# Substitutions in a minibinder against a bacterial nucleotidyltransferase

The target was a nucleotidyltransferase family protein from Alphaproteobacteria. Its site spanned several helices and neighbouring strands and loops, where aromatic side chains lay among charged ones.

Target sequence: MEDTLSLRLQAIVRESPLLSPILRNWEKIALPDCWLVAGAVAQTVWNHSLGLPLTHGINDVDIVYFDAGDLSESAEAEHAFRIRSSFSDLPVWIDVKNEARVHLWYEAKFKYPIDPYTSAADAITTFPTTATAVGLQSRTDGLELCAPYGISDLLDLVVRPVKKQITREIYDNKVTRWVGLWPGLKIVGWDE

Starting minibinder, 91 residues: MTPKEKAVQKLQEIYDAVQNPVLALFLEELSAYRAANGLPADMPSYSFGDSDDLDEHDLEMRRIIQKYEAPLLPFQKEIKSIRRKILGLDQ

Folding the sequences together gives this model.
Amino acid sequence: MEDTLSLRLQAIVRESPLLSPILRNWEKIALPDCWLVAGAVAQTVWNHSLGLPLTHGINDVDIVYFDAGDLSESAEAEHAFRIRSSFSDLPVWIDVKNEARVHLWYEAKFKYPIDPYTSAADAITTFPTTATAVGLQSRTDGLELCAPYGISDLLDLVVRPVKKQITREIYDNKVTRWVGLWPGLKIVGWDE
Amino acid sequence: MTPKEKAVQKLQEIYDAVQNPVLALFLEELSAYRAANGLPADMPSYSFGDSDDLDEHDLEMRRIIQKYEAPLLPFQKEIKSIRRKILGLDQ
């Protein structure tokens, strides 16, 4: 059952003019514990399921990696610049984050501290919704999936909060914007 | 020197002469932007968990990054060609 759902997700992603070129050229990224994650993956599935253009509403692609050996902003910026340059013909902003350094800036931006993450997979467990808590990477024999809450909600167009690190206000603002772009989404309320 | 070794050396020369100075300039401008807006010196321009949460400072820091990256676009074909040679993708 999980293998069938994973194969459906992978087939959809391979059709994407945004995600497929990145995943086909994954070896160029060359970062430890590295995943293509979150919004663009979910939005591609939503577009496919709703019969919309596969790139509808997708302006950003998120790539995360985990390197506790180099927490500097300059190393992260160098990696991000190199990766954006490699895919500069794609009409999206590619954002690159070292999940190993998030705890160093999190409190300054969001006003409460977090413990350091231990891996990219650990960081993915904190993403705002079950549908967006997903990551993909290329392997020799295909795509590898990281989905700590499964992908059933994603494939069923269900948006459900993951209350680990976000607030009601963050969730409500996010789903209001998403419903405007994807009116077929099935929103689970914060208190449900 | 092998052709692969020459390609690696050429790529390093482009990074040192072009990319690394651009990196230093945009990190300096990001630092100045944070200071001018009362933001912590180490606060990144990145959204929480995905890119849907961008605030006005995130968007402006992205515009700063784009400003410094744009002059490198004319070199992109040469950089890409050298990388393909190093990785053996032109064979």

All structures and binding effects described here were computed, and none was tested by experiment. Each trial modified the working design, the highest-ranked sequence up to that point, and was compared with it.

## Trial 1: Arg62→Met and Leu72→Pro

In the binder's second helix, Arg62 formed a salt bridge with target Asp60 and lay against Trp93, while Leu72 touched target Phe81. The pair was predicted to be strongly deleterious. Met62 kept the tryptophan contact without the bridge, and Pro72 lost Phe81. Both the missing charge and proline's tendency to break helices could have contributed.

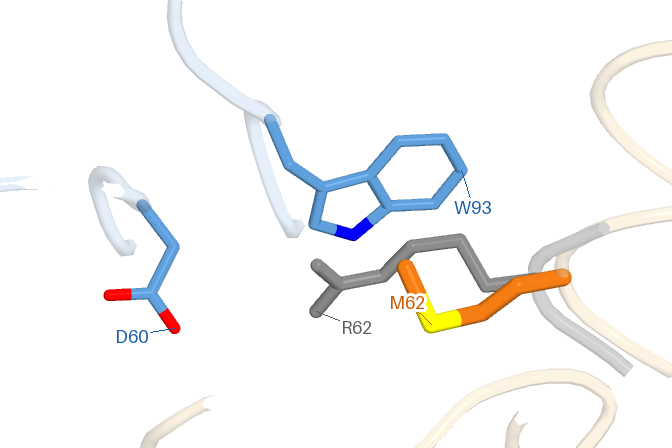
Arg62→Met beside target Asp60 and Trp93, with the old side chain gray, the new one orange and target residues blue. These views use one predicted model apiece and draw its polar contacts as dashes; the text follows the consensus of the predictions, so the two can differ.

## Trial 2: Asp53→Tyr

Asp53, in the binder's loop, paired with target Lys174. Tyrosine was predicted to be neutral and was not kept. It rested on target Ile170, perhaps trading a salt bridge for comparable nonpolar contact, while binder Gln19 and Phe26 lost their contacts.

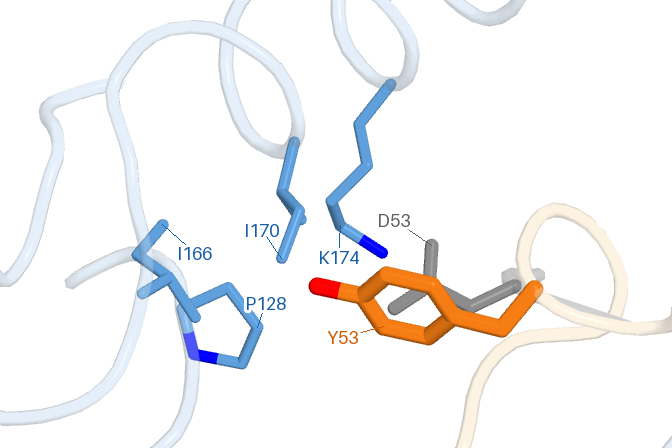
Asp53→Tyr with target Pro128, Ile166, Ile170 and Lys174.

## Trial 3: Gln19→Asp and Arg34→Tyr

In the binder's first helix, Gln19 touched target Phe81 and Arg34 bridged to target Glu73. The variant ranked far lower. Asp19 had no stable partner, Tyr34 only grazed Glu73, and the binder shifted, disengaging its Phe26 and Leu27. Either original residue may have helped seat this helix.

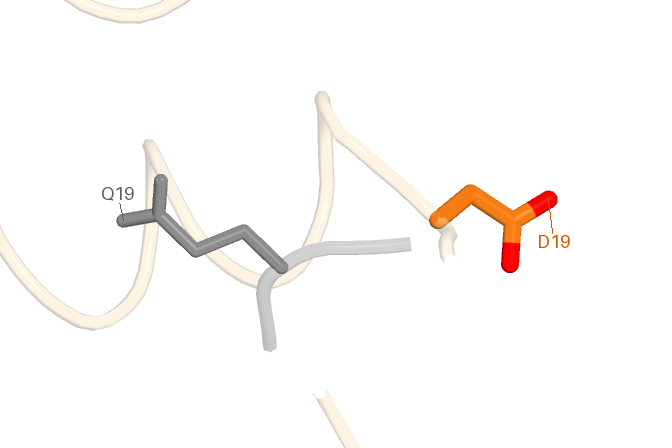
Gln19→Asp, with the old binder superimposed on the new pose and no target residue near enough to draw.

## Trial 4: Phe48→Val

Binder loop residue Phe48 leaned on target Phe110. The valine variant was predicted to bind better and became the working design. Val48 touched both Trp105 and Phe110, and binder Pro44 gained contact with target Lys109. The smaller side chain may have let the loop settle differently against this helix.

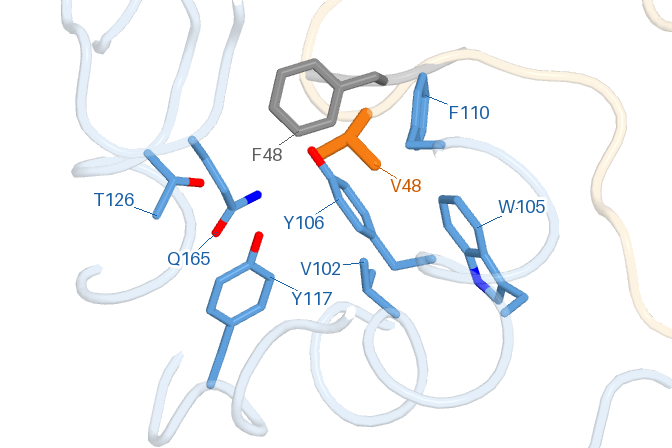
Phe48→Val among target residues including Trp105, Tyr106 and Phe110.

## Trial 5: Pro44→Gly

Pro44, in the same loop, sat against target Trp105 and Lys109. Glycine ranked about level, so proline stayed. Gly44 lost both contacts and only brushed target Glu73, suggesting that the ring's packing was dispensable.

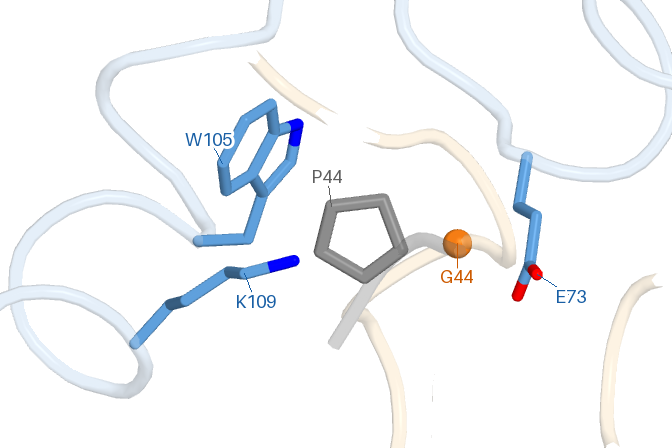
Pro44→Gly with target Glu73, Trp105 and Lys109.

## Trial 6: Phe26→Gln

Phe26, in the binder's first helix, covered target Ala77. The substitution was predicted to be beneficial and was carried forward. Gln26 scarcely reached Ala77, so the contacts did not explain the gain. A polar, helix-friendly residue may simply have suited the position.

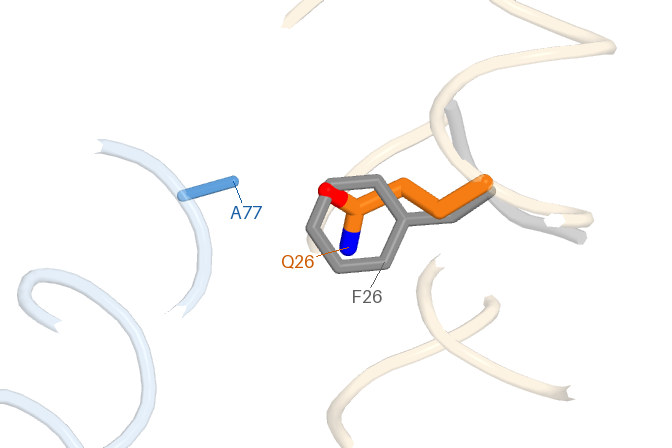
Phe26→Gln beside target Ala77.

## Trial 7: Arg62→Lys

Binder Arg62 still engaged target Asp60 and Trp93. Lysine was predicted to be tolerated, without gain, and arginine remained. Lys62 preserved both interactions, as might be expected of another long side chain with a positive tip.

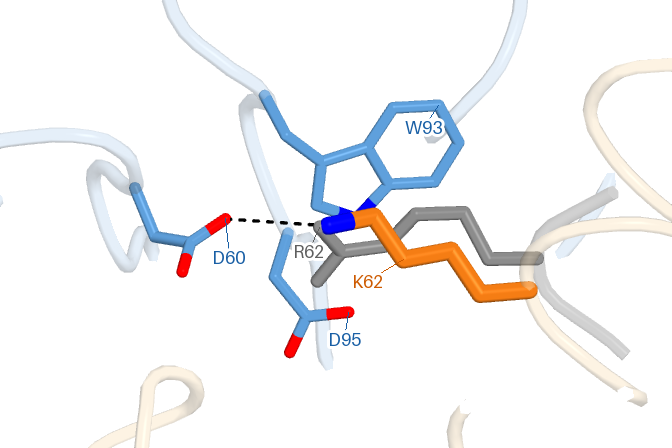
Arg62→Lys with target Asp60, Trp93 and Asp95.

## Trial 8: Val48→Phe and Gln76→Val

Binder Val48 touched target Trp105 and Phe110, while Gln76, in the second helix, hydrogen-bonded to target Ser85. Together the substitutions were predicted to be advantageous, and both entered the working design. The restored Phe48 now reached target Pro128, Ile166 and Ile170 as well as Phe110, and Val76 met target Phe81.

Broader hydrophobic contact was a plausible cause, but neither substitution could be credited alone. Since valine had earlier outranked phenylalanine at position 48, either that preference depended on the surrounding sequence or Val76 outweighed the cost of reverting.

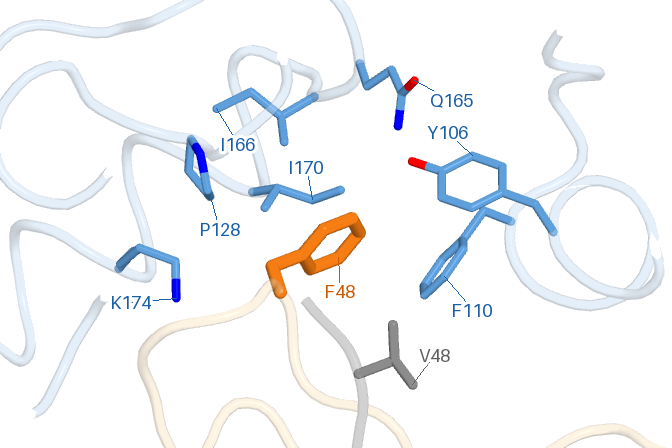
Val48→Phe near target Phe110, Pro128, Ile166 and Ile170, with the old binder superimposed on the new pose.

## Trial 9: Leu30→Tyr and Arg62→Tyr

Leu30, in the binder's first helix, grazed target Glu73, and Arg62 held target Asp60 and Trp93. This variant was predicted to bind far worse. Tyr30 remained peripheral, while Tyr62 kept Trp93 but lost the salt bridge. Binder Ser45 and Tyr46 also lost contacts. The missing charge was a likely contributor, though it was not tested separately.

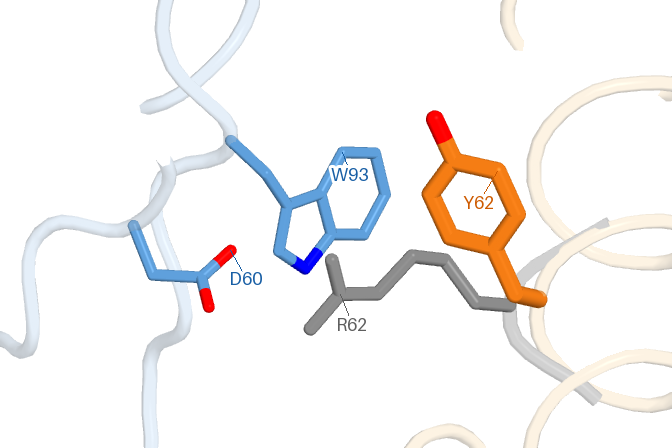
Arg62→Tyr beside target Asp60 and Trp93.

## Trial 10: Ser31→Asp and Asp42→Gly

Ser31, in the binder's first helix, had no consistent partner, and loop residue Asp42 only skirted target Glu73, Arg101 and Trp105. The combination was predicted to be neutral and was set aside. Gly42 stayed equally marginal. Asp31 approached the like-charged Glu73, apparently at little net cost.

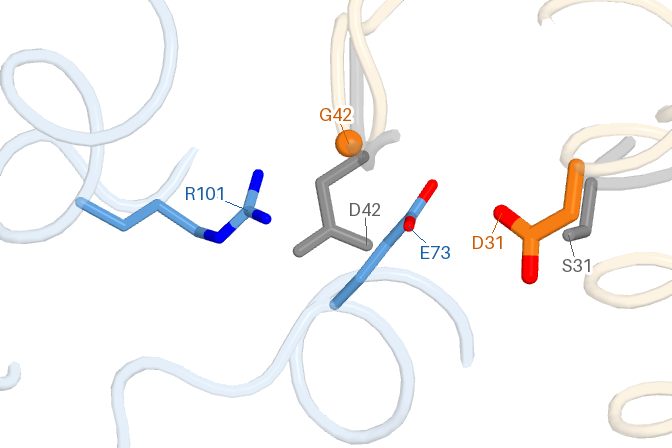
Ser31→Asp and Asp42→Gly with target Glu73 and Arg101.

## Trial 11: Asp42→Gly

Binder Asp42, loosely adjoining target Glu73, Arg101 and Trp105, was next replaced alone. The ranking hardly moved, and aspartate stayed. Glycine made the same glancing contacts, and its neutrality suggested that the previous pair had not concealed two large opposing effects.

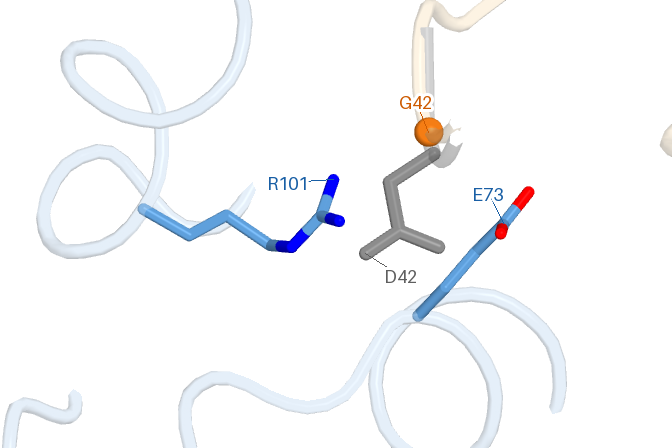
Asp42→Gly with target Glu73 and Arg101.

## Trial 12: Asp58→Thr

Asp58, in the binder's second helix, formed a salt bridge with target Lys109. Threonine was predicted to be neutral and was not adopted. Thr58 hardly reached the lysine, and the loop's contacts changed, with binder Tyr46 leaving target Phe110 and gaining Glu76. The bridge may have been worth little, or the new contacts may have compensated.

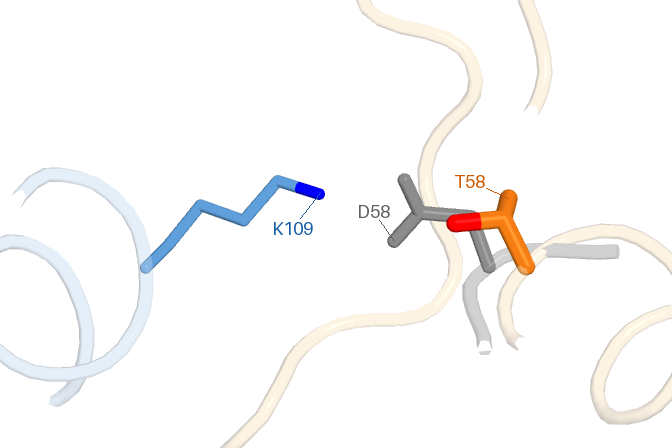
Asp58→Thr beside target Lys109.

## Trial 13: Leu27→Lys and Ser45→Asn

Leu27, in the binder's first helix, lay across target Glu73 and Ser74, while loop residue Ser45 made a backbone hydrogen bond to target Lys97. The pair was predicted to be damaging. Lys27 exchanged its packing for a hydrogen bond to Ser74, and Asn45 lost the bond to Lys97. Either loss could have mattered.

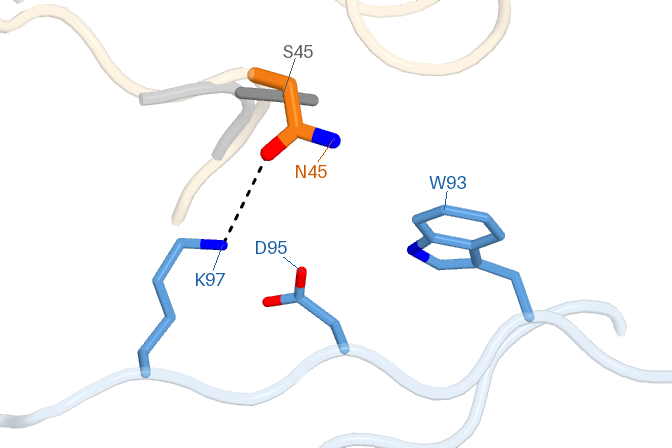
Ser45→Asn with target Trp93, Asp95 and Lys97.

## Trial 14: Phe48→Tyr

Binder Phe48 nestled among target Phe110, Pro128, Ile166 and Ile170. Tyrosine ranked about the same, leaving the working design unchanged. Its ring contacted target Tyr106, Phe110 and Phe127, and it hydrogen-bonded to Tyr117 and Thr126. These polar partners may have offset the hydrophobic contacts it gave up.

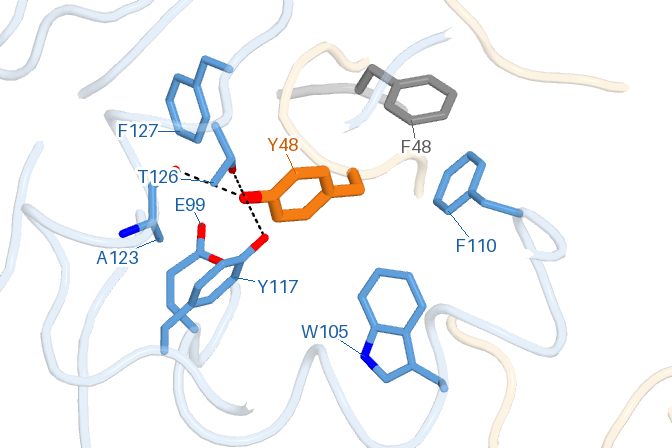
Phe48→Tyr among target residues including Phe110, Tyr117, Thr126 and Phe127.

## Trial 15: Gln19→Ile and Arg62→Ile

Binder Gln19 rested on target Phe81, and Arg62 engaged target Asp60 and Trp93. The double substitution ranked lower. Each isoleucine retained its aromatic neighbour, but the salt bridge disappeared. New contacts from binder Tyr15 to target Glu78, and from binder Ser51 to Asp60, apparently did not compensate for that loss or for placing β-branched residues at these helical positions.

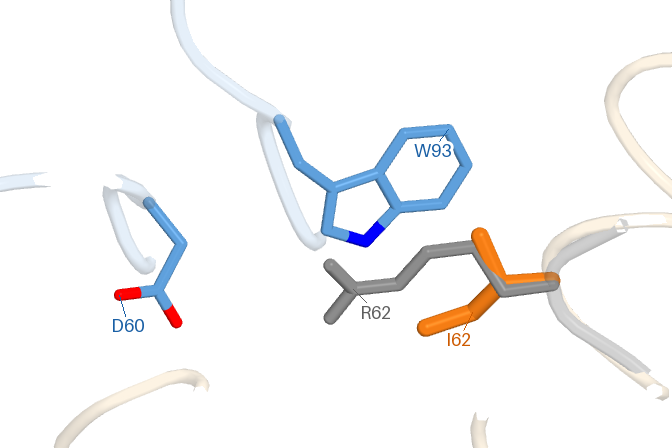
Arg62→Ile beside target Asp60 and Trp93.

## Trial 16: Phe48→Trp

Binder Phe48 again started against target Phe110, Pro128, Ile166 and Ile170. Tryptophan was predicted to be tolerated, with no advantage, and was not retained. It exchanged Ile170 for target Tyr106 and added a backbone hydrogen bond to target Lys174. The patch seemed to accommodate a larger ring without rewarding it.

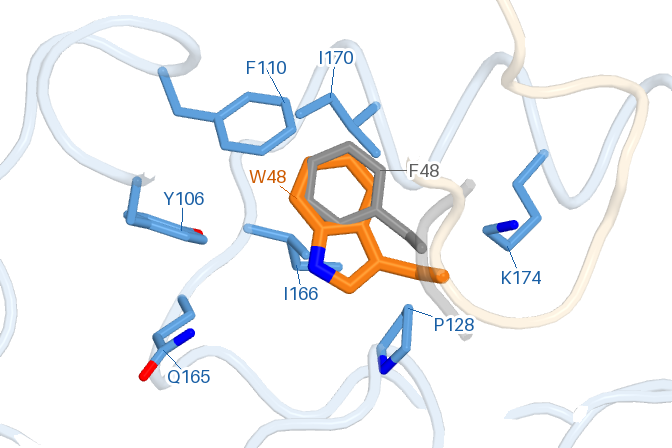
Phe48→Trp among target residues including Tyr106, Phe110, Pro128, Ile166 and Lys174.

## Trial 17: Ser45→Asp

Binder Ser45 was linked to target Lys97 by a backbone hydrogen bond. Aspartate was predicted to be neutral, so serine remained. Asp45 kept that bond and added a salt bridge to Lys97, but it also lay near target Asp95, whose repulsion may have cancelled the attraction.

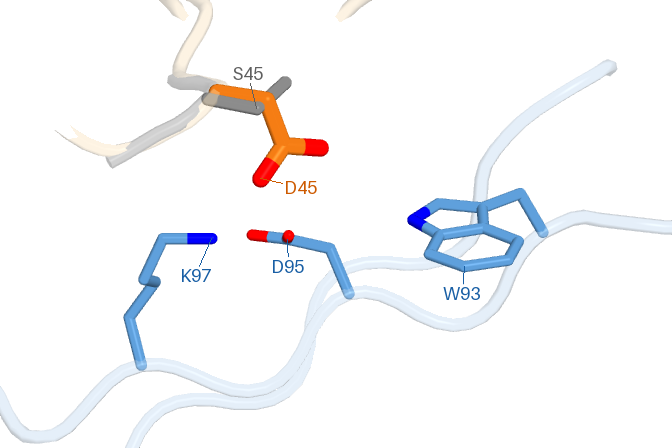
Ser45→Asp with target Trp93, Asp95 and Lys97.

## The design with Phe26→Gln and Gln76→Val

The best design overall came from trial 8. It ranked far higher than the start, and its interface was predicted with confidence. Because position 48 had reverted, only Gln26 and Val76 differed from the starting sequence.

Final sequence: MTPKEKAVQKLQEIYDAVQNPVLALQLEELSAYRAANGLPADMPSYSFGDSDDLDEHDLEMRRIIQKYEAPLLPFVKEIKSIRRKILGLDQ

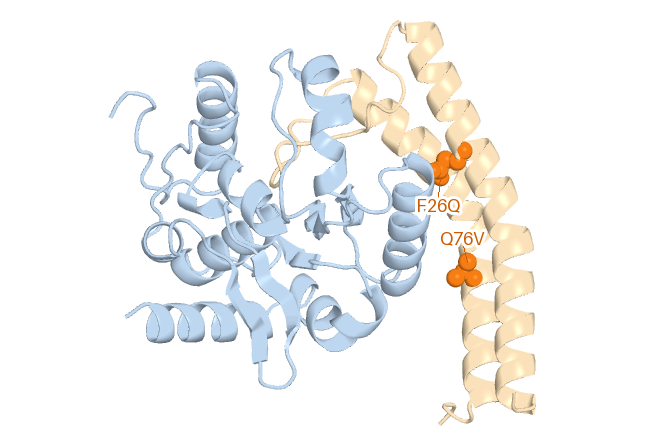
The final complex, with the target pale blue, the binder pale orange and the side chains that differ from the start as orange spheres.

## What the predictions favored

The favored design covered target Phe81 with binder Gln19, Glu69, Leu72 and Val76, and target Trp93 with binder Arg62, Ile65 and Gln66. Binder position 62 appeared to want a long, positive side chain that also reached target Asp60. Arginine and lysine ranked alike, whereas every uncharged replacement ranked lower, although always alongside a second substitution.

In the binder's loop, position 48 suited a hydrophobic or aromatic residue against target Phe110. Valine led in the starting background, and phenylalanine, tyrosine and tryptophan were comparable later. Position 45 accepted serine or aspartate, both of which preserved the backbone bond to target Lys97. In the first helix, glutamine was favored over phenylalanine at 26. Binder positions 42, 44, 53 and 58 tolerated the substitutions tried, even where a salt bridge was lost.

On the evidence of paired substitutions, the predictions argued against removing the binder's charge at 62 or putting proline at 72. They also disfavored stripping the first-helix contacts made by Gln19, Leu27 and Arg34.